Mutating a nanobody against ribosomal protein L17

The target is 50S ribosomal protein L17 from Candidatus Sungbacteria, possibly a single domain of it: MRHRKKGRKFGRERNIRRALMKSLAVSFFTKGRIETTEAKAKELRPFVERLISFGKNPTVAHRRIIAARVSPAITNAIIRMGEKMKSRNGGYTRVIKAGPRKSDSSQRAIIEAVE

The starting binder is a nanobody, numbered sequentially along its chain: QVQLQESGGGLVQPGGSLRLSCAASGRTFSDVRMSWFRQAPGKEREFVAVAIFAYGQIFYADSVQGRFTVSRDDAKNTVYLQMNSLKPEDTAVYYCAINRDPYIDGEPDYWGQGTQVTVSS

The predicted pose of the binder on its target:
Amino acid sequence: MRHRKKGRKFGRERNIRRALMKSLAVSFFTKGRIETTEAKAKELRPFVERLISFGKNPTVAHRRIIAARVSPAITNAIIRMGEKMKSRNGGYTRVIKAGPRKSDSSQRAIIEAVE
Amino acid sequence: QVQLQESGGGLVQPGGSLRLSCAASGRTFSDVRMSWFRQAPGKEREFVAVAIFAYGQIFYADSVQGRFTVSRDDAKNTVYLQMNSLKPEDTAVYYCAINRDPYIDGEPDYWGQGTQVTVSS
């Protein structure tokens, strides 16, 4: 099937801008989950899992990395989640397919923290 | 029903400033995901900024970082986009939009009508 828009436009959905990525992470860390597109959830997952890893061992250096990558305002929320995950060695999140919404072209997913 | 109305657009010279307003009725901005978008002639709508006011978090597209600032006035139920150091590339119709649930990312639930910003000499 030919592209409805040029293939570069599909890449926009897969290339989350820094600001948009941060905003999705804020929502995720505030509630422990966010619903978005499947593509965005897959791109968000490594981003949030790396932050959780820093939160497991919250040295001064790690606190600075977290604050720089997302925001100082949610650094403590990230550290709290890291503390909950301290006994885990990876696998801090799951991505759950939620099916299409109003448009069949919009595949939805939920990314959430494991318990 | 939520309605959003942008205002404050106009013609400005390069290097100038404008402040856009987005007034809401039917809902407050306190627990929503609020975004600014813009669309230049012949181009697709592009992201400008997103705010999650309940957590004091505001993020900007790289192209406007350091020049544009989002703020709000709760008493007037209005959100602002302060645009400084304007460039011809900033010429577009600017839209405010909200998602009712800050934990669901996707197409905004409500859009304003847009306000034209033109940057030219």

Every structure here is a computed model, and every binding outcome is a prediction drawn from those models rather than a measurement.

Is F59W, in the binder's CDR2 loop, harmful or helpful to the complex with the target?

Prediction: Very harmful. This step is compared with the starting design, which serves as the reference until something improves on it. There, F59 rests against A19, K22, S23 and V26 on a target helix. With tryptophan the model finds no reliable placement for the binder, perhaps because the larger ring does not fit. The reference stays.

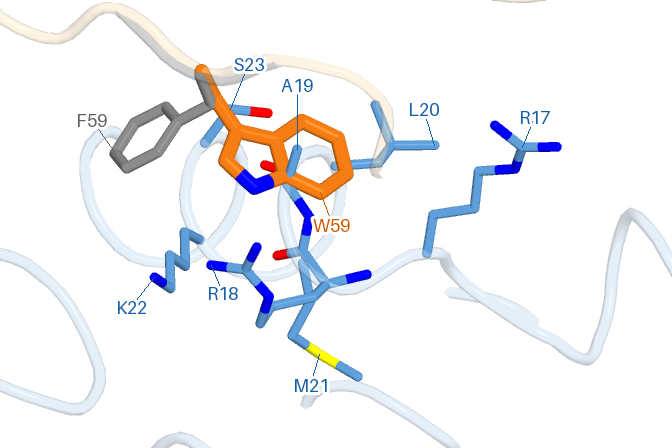
F59W laid onto the earlier design's pose near target A19, K22 and S23, with the old side chain gray, the new one orange and target residues blue. Here and below, any dashes link polar atoms that lie close in one sampled model; some don't hold up in repeat predictions, and the text doesn't count them.

Briefly: I52L, in CDR2, and binding?

Prediction: It improves binding. Leucine touches target S23 and V26, just as isoleucine does, so the contacts alone do not explain the gain. The two are equally large and nonpolar, but leucine branches farther from the backbone and may settle more comfortably against the helix. I52L joins the reference.

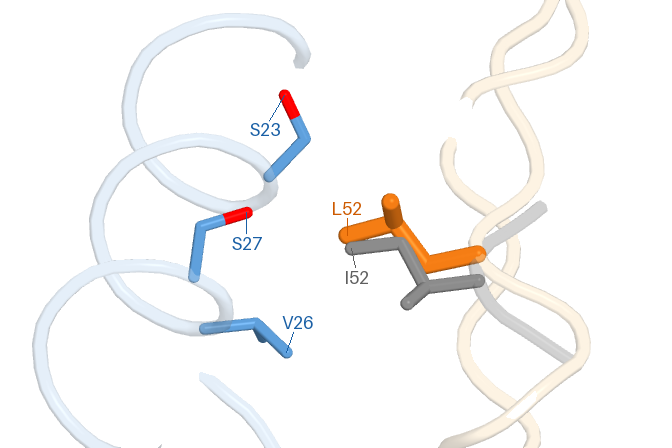
I52L with target S23, V26 and S27.

In what direction, if any, would F59W move binding now that L52 is in place?

Prediction: Downward. This time W59 has a defined position, against the same target A19, K22, S23 and V26. The binder's Y103 gains contact with target T30, but L52 loses target S23 and Q57 loses target V26. The bulkier ring seems to be accommodated at its neighbors' expense. F59 is kept.

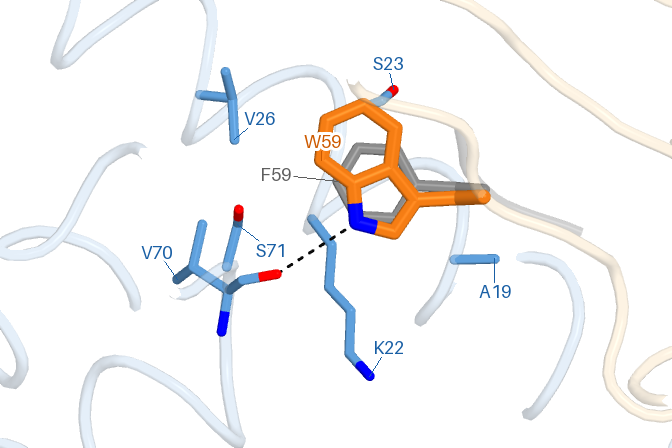
F59W with target A19, K22, S23 and V26.

Is it true that V50M, in CDR2, would leave binding unaffected?

Prediction: No, binding would drop sharply. V50 lies against target S23, and with methionine there is no trustworthy model of the complex. A compact valine plausibly fills a gap too shallow for a long, flexible side chain. The reference is unchanged.

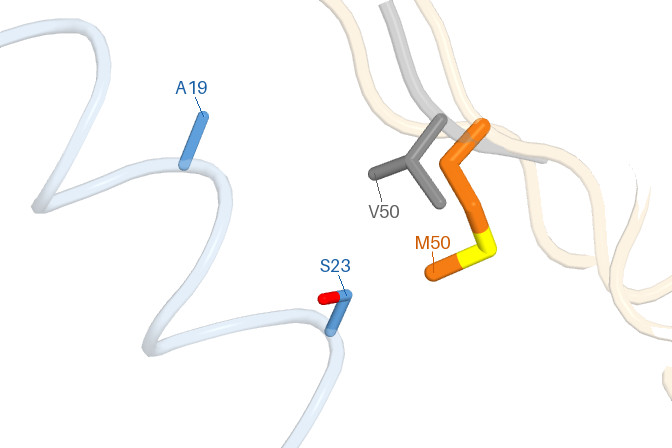
V50M with target A19 and S23.

Does I104V, in the binder's CDR3 loop, cost us anything in binding?

Prediction: No, binding holds about level. Both side chains lean on E35, in a target strand. Valine keeps isoleucine's branched, nonpolar character, and the missing carbon appears to matter little. With no gain, the reference retains I104.

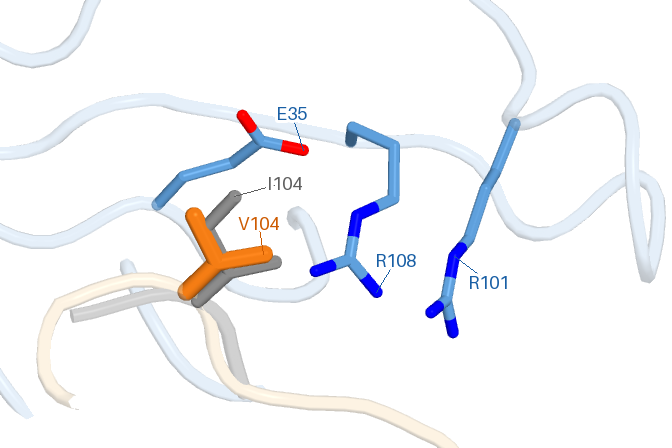
I104V with target E35, R101 and R108.

What consequence does F59I have for binding?

Prediction: Binding becomes much weaker. The phenylalanine ring spans target A19, K22, S23 and V26, whereas the isoleucine variant cannot be placed with confidence. Being hydrophobic is apparently not enough here, since a shorter, branched side chain offers no broad, flat face. The mutation is dropped.

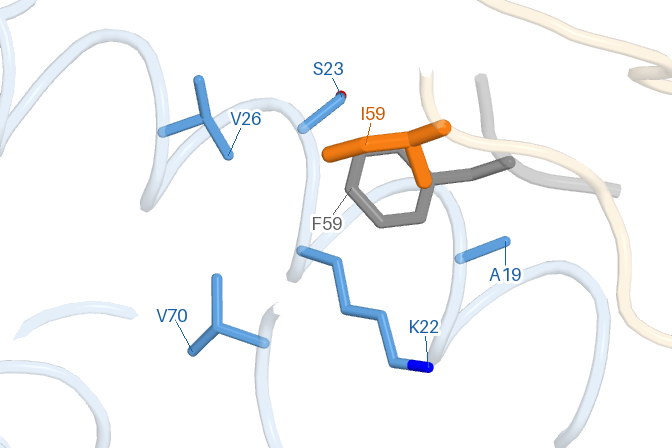
F59I with target A19, K22, S23 and V26.

Is F59L harmful or helpful to the complex?

Prediction: Very harmful. Leucine branches at the same carbon as phenylalanine, yet it too leaves the binder without a dependable pose on the target helix. Taken with tryptophan and isoleucine, this suggests that the site favors both the size and the shape of a phenyl ring. F59 remains.

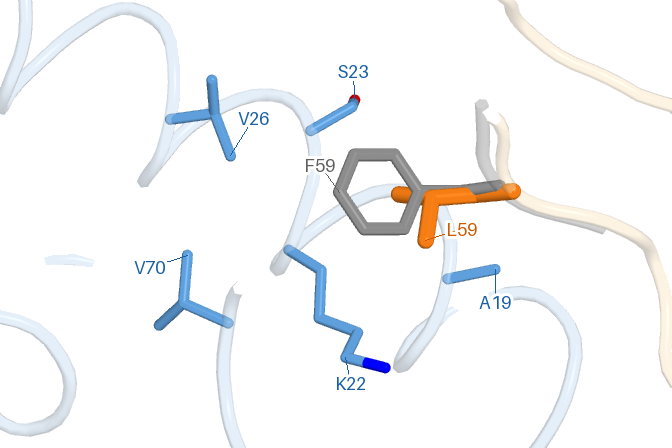
F59L with target A19, K22, S23 and V26.

Briefly: Q57G, in CDR2, and binding?

Prediction: It improves binding greatly. Q57 touches target V26 and hydrogen-bonds to target S71, while glycine makes no lasting contact. Elsewhere, the binder's F59 gains target V70 and Y103 gains target T30. Lost are the contacts of Y55 with target V26 and E107 with target D104, and a salt bridge from D109 to target R101.

Removing the side chain may let the loop seat better, or glycine may allow a more favorable backbone shape. Either way, a residue that makes a hydrogen bond is not necessarily worth keeping. Q57G joins I52L in the reference.

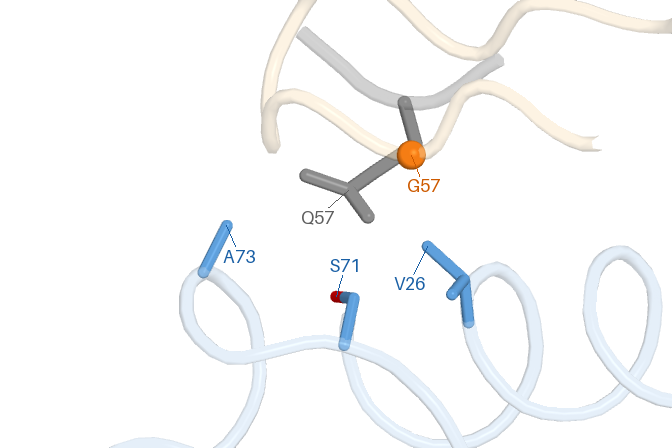
Q57G with target V26, S71 and A73.

In what direction, if any, would I104S in CDR3 move binding?

Prediction: Steeply downward. Isoleucine lies against target E35, and with serine the binder's position becomes uncertain. Since valine is tolerated, the likely need is some nonpolar bulk, which a small, polar serine cannot supply. The reference stays as it is.

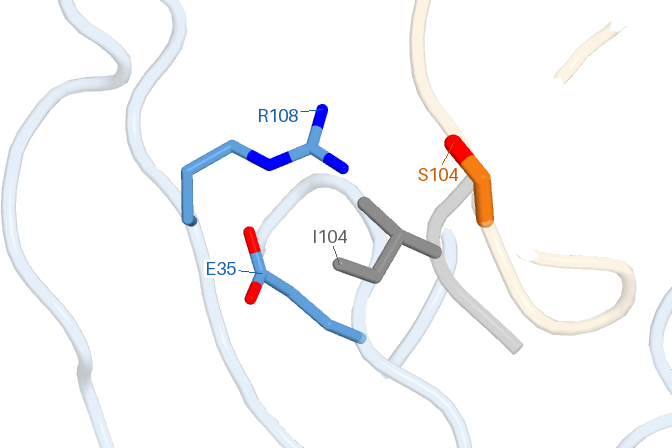
I104S laid onto the earlier design's pose, with target E35 and R108.

Is it true that Y55N in CDR2, together with P102N in CDR3, would leave binding unaffected?

Prediction: No, binding would fall a long way. In the reference, Y55 contacts target T30 and I74, and the backbone of P102 hydrogen-bonds to target S27. The double mutant yields no convincing complex. Asparagine removes nonpolar surface at one position and proline's rigidity at the other, and either could be responsible. Neither mutation is kept.

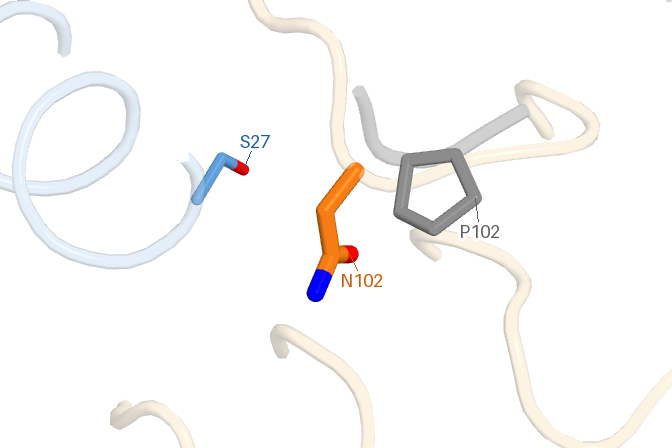
P102N laid onto the earlier design's pose, with target S27.

Does F59V combined with I104V cost us anything in binding?

Prediction: Yes, a great deal of binding is lost. The reference has F59 against target A19, K22, S23, V26 and V70, and I104 against target E35, but this variant has no reliable pose. I104V alone is neutral on an earlier reference, so suspicion falls mainly on the loss of the ring at 59. Both mutations are set aside.

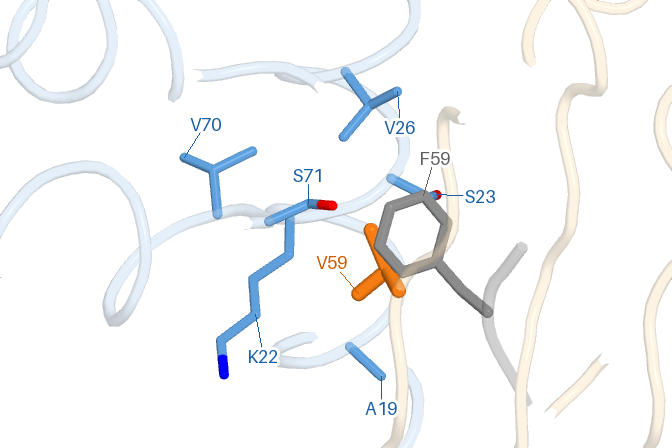
F59V with target A19, K22, S23, V26 and V70.

What consequence does F29V in CDR1, paired with I104T in CDR3, have for binding?

Prediction: Binding becomes much weaker. Position 29 makes no persistent contact with the target in either form, and T104 still touches target E35, so the contacts do not explain the drop. F29 may support the binder's own fold, or threonine's hydroxyl may be unwelcome at 104, and this step cannot separate the two. The reference stands.

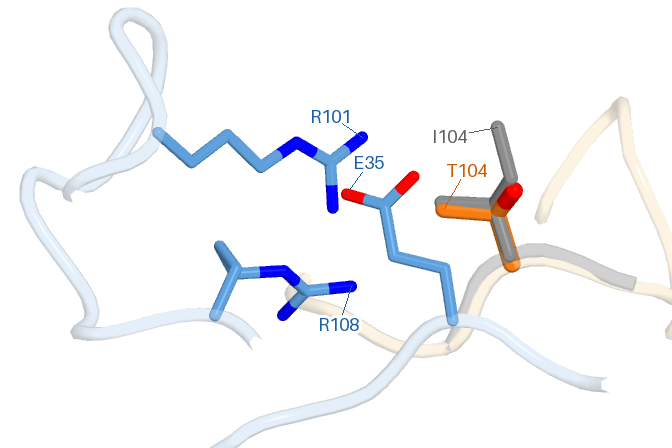
I104T with target E35, R101 and R108.

Is L52N in CDR2, together with Y103L in CDR3, harmful or helpful to the complex?

Prediction: Very harmful. N52 trades nonpolar contact with target S23 and V26 for hydrogen bonds to the S23 backbone and to S27. L103 keeps target S27 and K31 and the backbone pairing with target E35, but loses target T30. The binder's Y55 picks up target S27 and K31, while its R33, in CDR1, loses hydrogen bonds to target S23 and S27.

The new polar bonds may fail to repay the lost packing and the displaced arginine, though neither mutation can be blamed alone. Both are discarded.

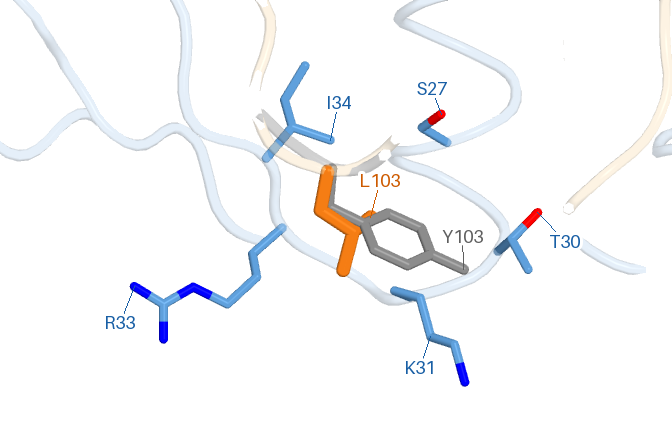
Y103L with target S27, T30 and K31.

Briefly: Y103S plus G106L, both in CDR3, and binding?

Prediction: The pair impairs binding. S103 retains target K31 and the backbone bond to target E35, but gives up target S27 and T30. Where G106 only grazes target R101 and R108, leucine presses against both and against target E35 and T36. The binder's D31 also gains a salt bridge to target K31.

Against that, E46 loses its salt bridge to target R12, I104 loses target E35, and D105 loses its backbone hydrogen bond to target R108. The missing ring, crowding by leucine, or both may be the cause. The reference is retained.

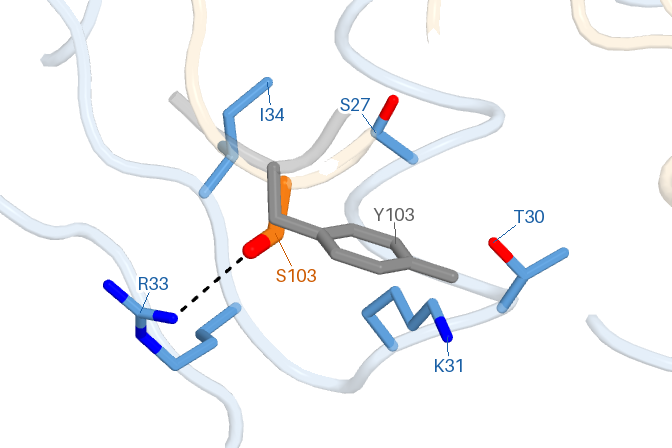
Y103S with target S27, T30 and K31.

In what direction, if any, would G56Y in CDR2 with E107W in CDR3 move binding?

Prediction: Far downward. G56 only brushes target A73, and E107 has scant contact with target R101 and D104. With large aromatic rings at both positions, the model cannot settle on a complex. Light contact need not mean spare room, and glycine may also be needed for the loop's turn. Which mutation matters is unresolved, and neither is adopted.

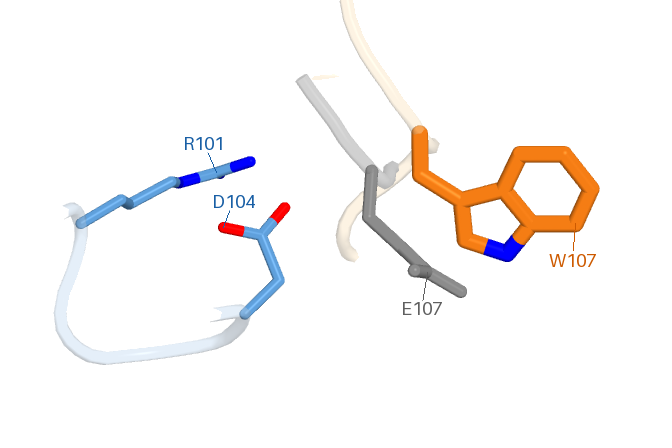
E107W laid onto the earlier design's pose, with target R101 and D104.

Is it true that Y55L in CDR2 with G106Q in CDR3 would leave binding unaffected?

Prediction: No, binding would rise. Y55 touches target T30 and I74, whereas L55 lies along the helix at target V26, S27 and T30. Q106 makes only glancing contact with target R108. The binder's D62 gains a salt bridge to target R18, while its R33 loses packing against target S23 and a hydrogen bond to target S27.

A closer fit of leucine to the helix is a plausible reason, but neither mutation is tested alone. Both enter the reference.

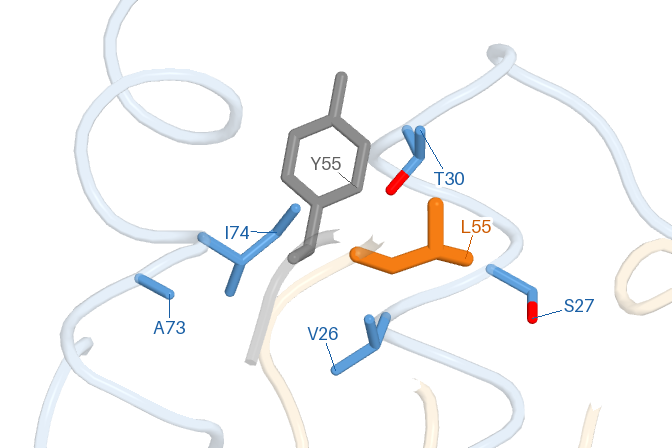
Y55L with target V26, S27, T30 and I74.

Does F59S cost us anything in binding?

Prediction: Yes, binding is heavily reduced. Serine reaches only target A19, giving up K22, S23, V26 and V70. The binder shifts on the target, and its framework residues suffer too: F47 leaves target A19 and D62 loses the salt bridge to target R18. The ring appears to hold this whole side of the interface in position. F59 stays.

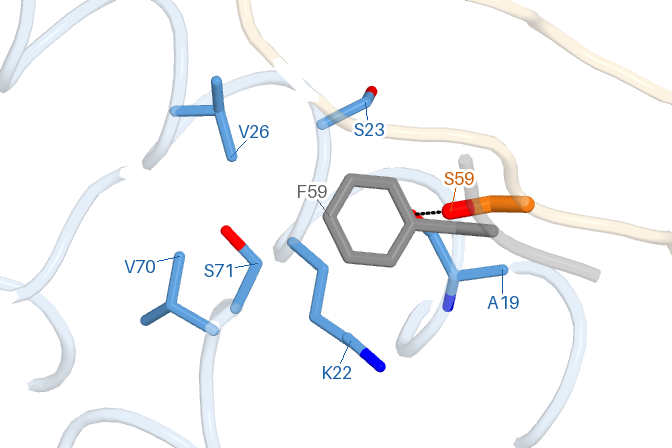
F59S with target A19, K22, S23, V26 and V70.

What consequence does R33D in CDR1, together with D105S in CDR3, have for binding?

Prediction: Binding becomes far weaker. The binder's R33 hydrogen-bonds to target S23. D105 touches target L24 and T36, hydrogen-bonds to T36, forms a salt bridge with target K40, and makes backbone bonds to target E35 and R108. The double mutant has no credible pose. Serine cannot form that salt bridge, and aspartate has neither arginine's reach nor its charge, so either change could be damaging. Neither is carried forward.

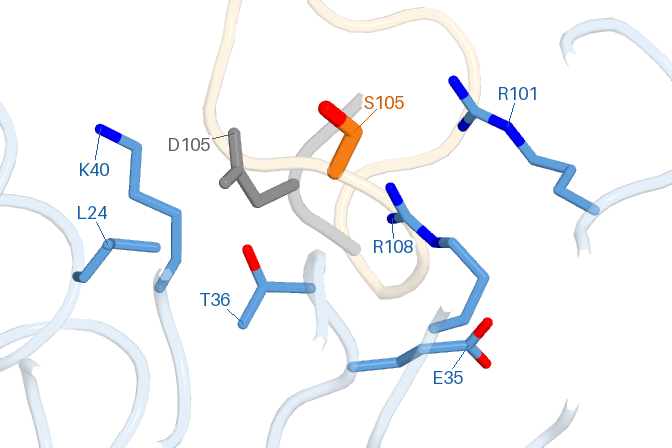
D105S with target L24, E35, T36, K40 and R108.

The best design overall carries I52L, Y55L, Q57G and G106Q. It has a confidently modeled interface and is predicted to bind far better than the starting nanobody.

Its sequence is: QVQLQESGGGLVQPGGSLRLSCAASGRTFSDVRMSWFRQAPGKEREFVAVALFALGGIFYADSVQGRFTVSRDDAKNTVYLQMNSLKPEDTAVYYCAINRDPYIDQEPDYWGQGTQVTVSS

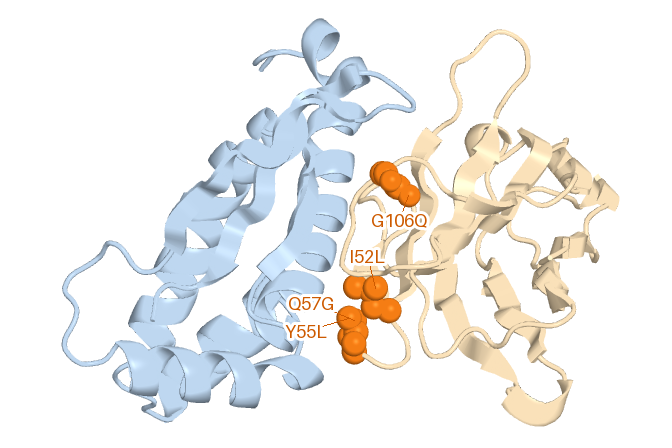
The whole final complex, with the target pale blue, the binder pale orange and the side chains that differ from the start as orange spheres.

What does this target want from a binder?

The predictions favor closely fitted nonpolar side chains along the target helix from A19 to T30. The best-supported choice is the binder's F59, since every replacement tried, larger or smaller, fares worse. Around it they favor compact V50, leucine at 52 and glycine at 57. L55 also fits, though its benefit is seen only together with Q106. In the final model, the backbone of G56 hydrogen-bonds to target S71 and the binder's R33 to target S23.

In CDR3, the favored design pairs the backbones of Y103 and D105 with target E35, lays the tyrosine ring over target S27, T30 and K31, and sets the aspartate against target K40. Position 104 suits isoleucine or valine. In the framework, F47 covers target I16, A19 and L20, while acidic E46 and D62 meet target R12 and R18. Those framework residues are never mutated, and the binder's R33, P102, Y103 and D105 change only in double mutants, so their individual importance is less certain.

The predictions argue against replacing F59, putting methionine at 50 or serine at 104, and adding large rings at 56 and 107 together. They also counsel caution about trading nonpolar packing for polar bonds, or assuming that more contact means a better design.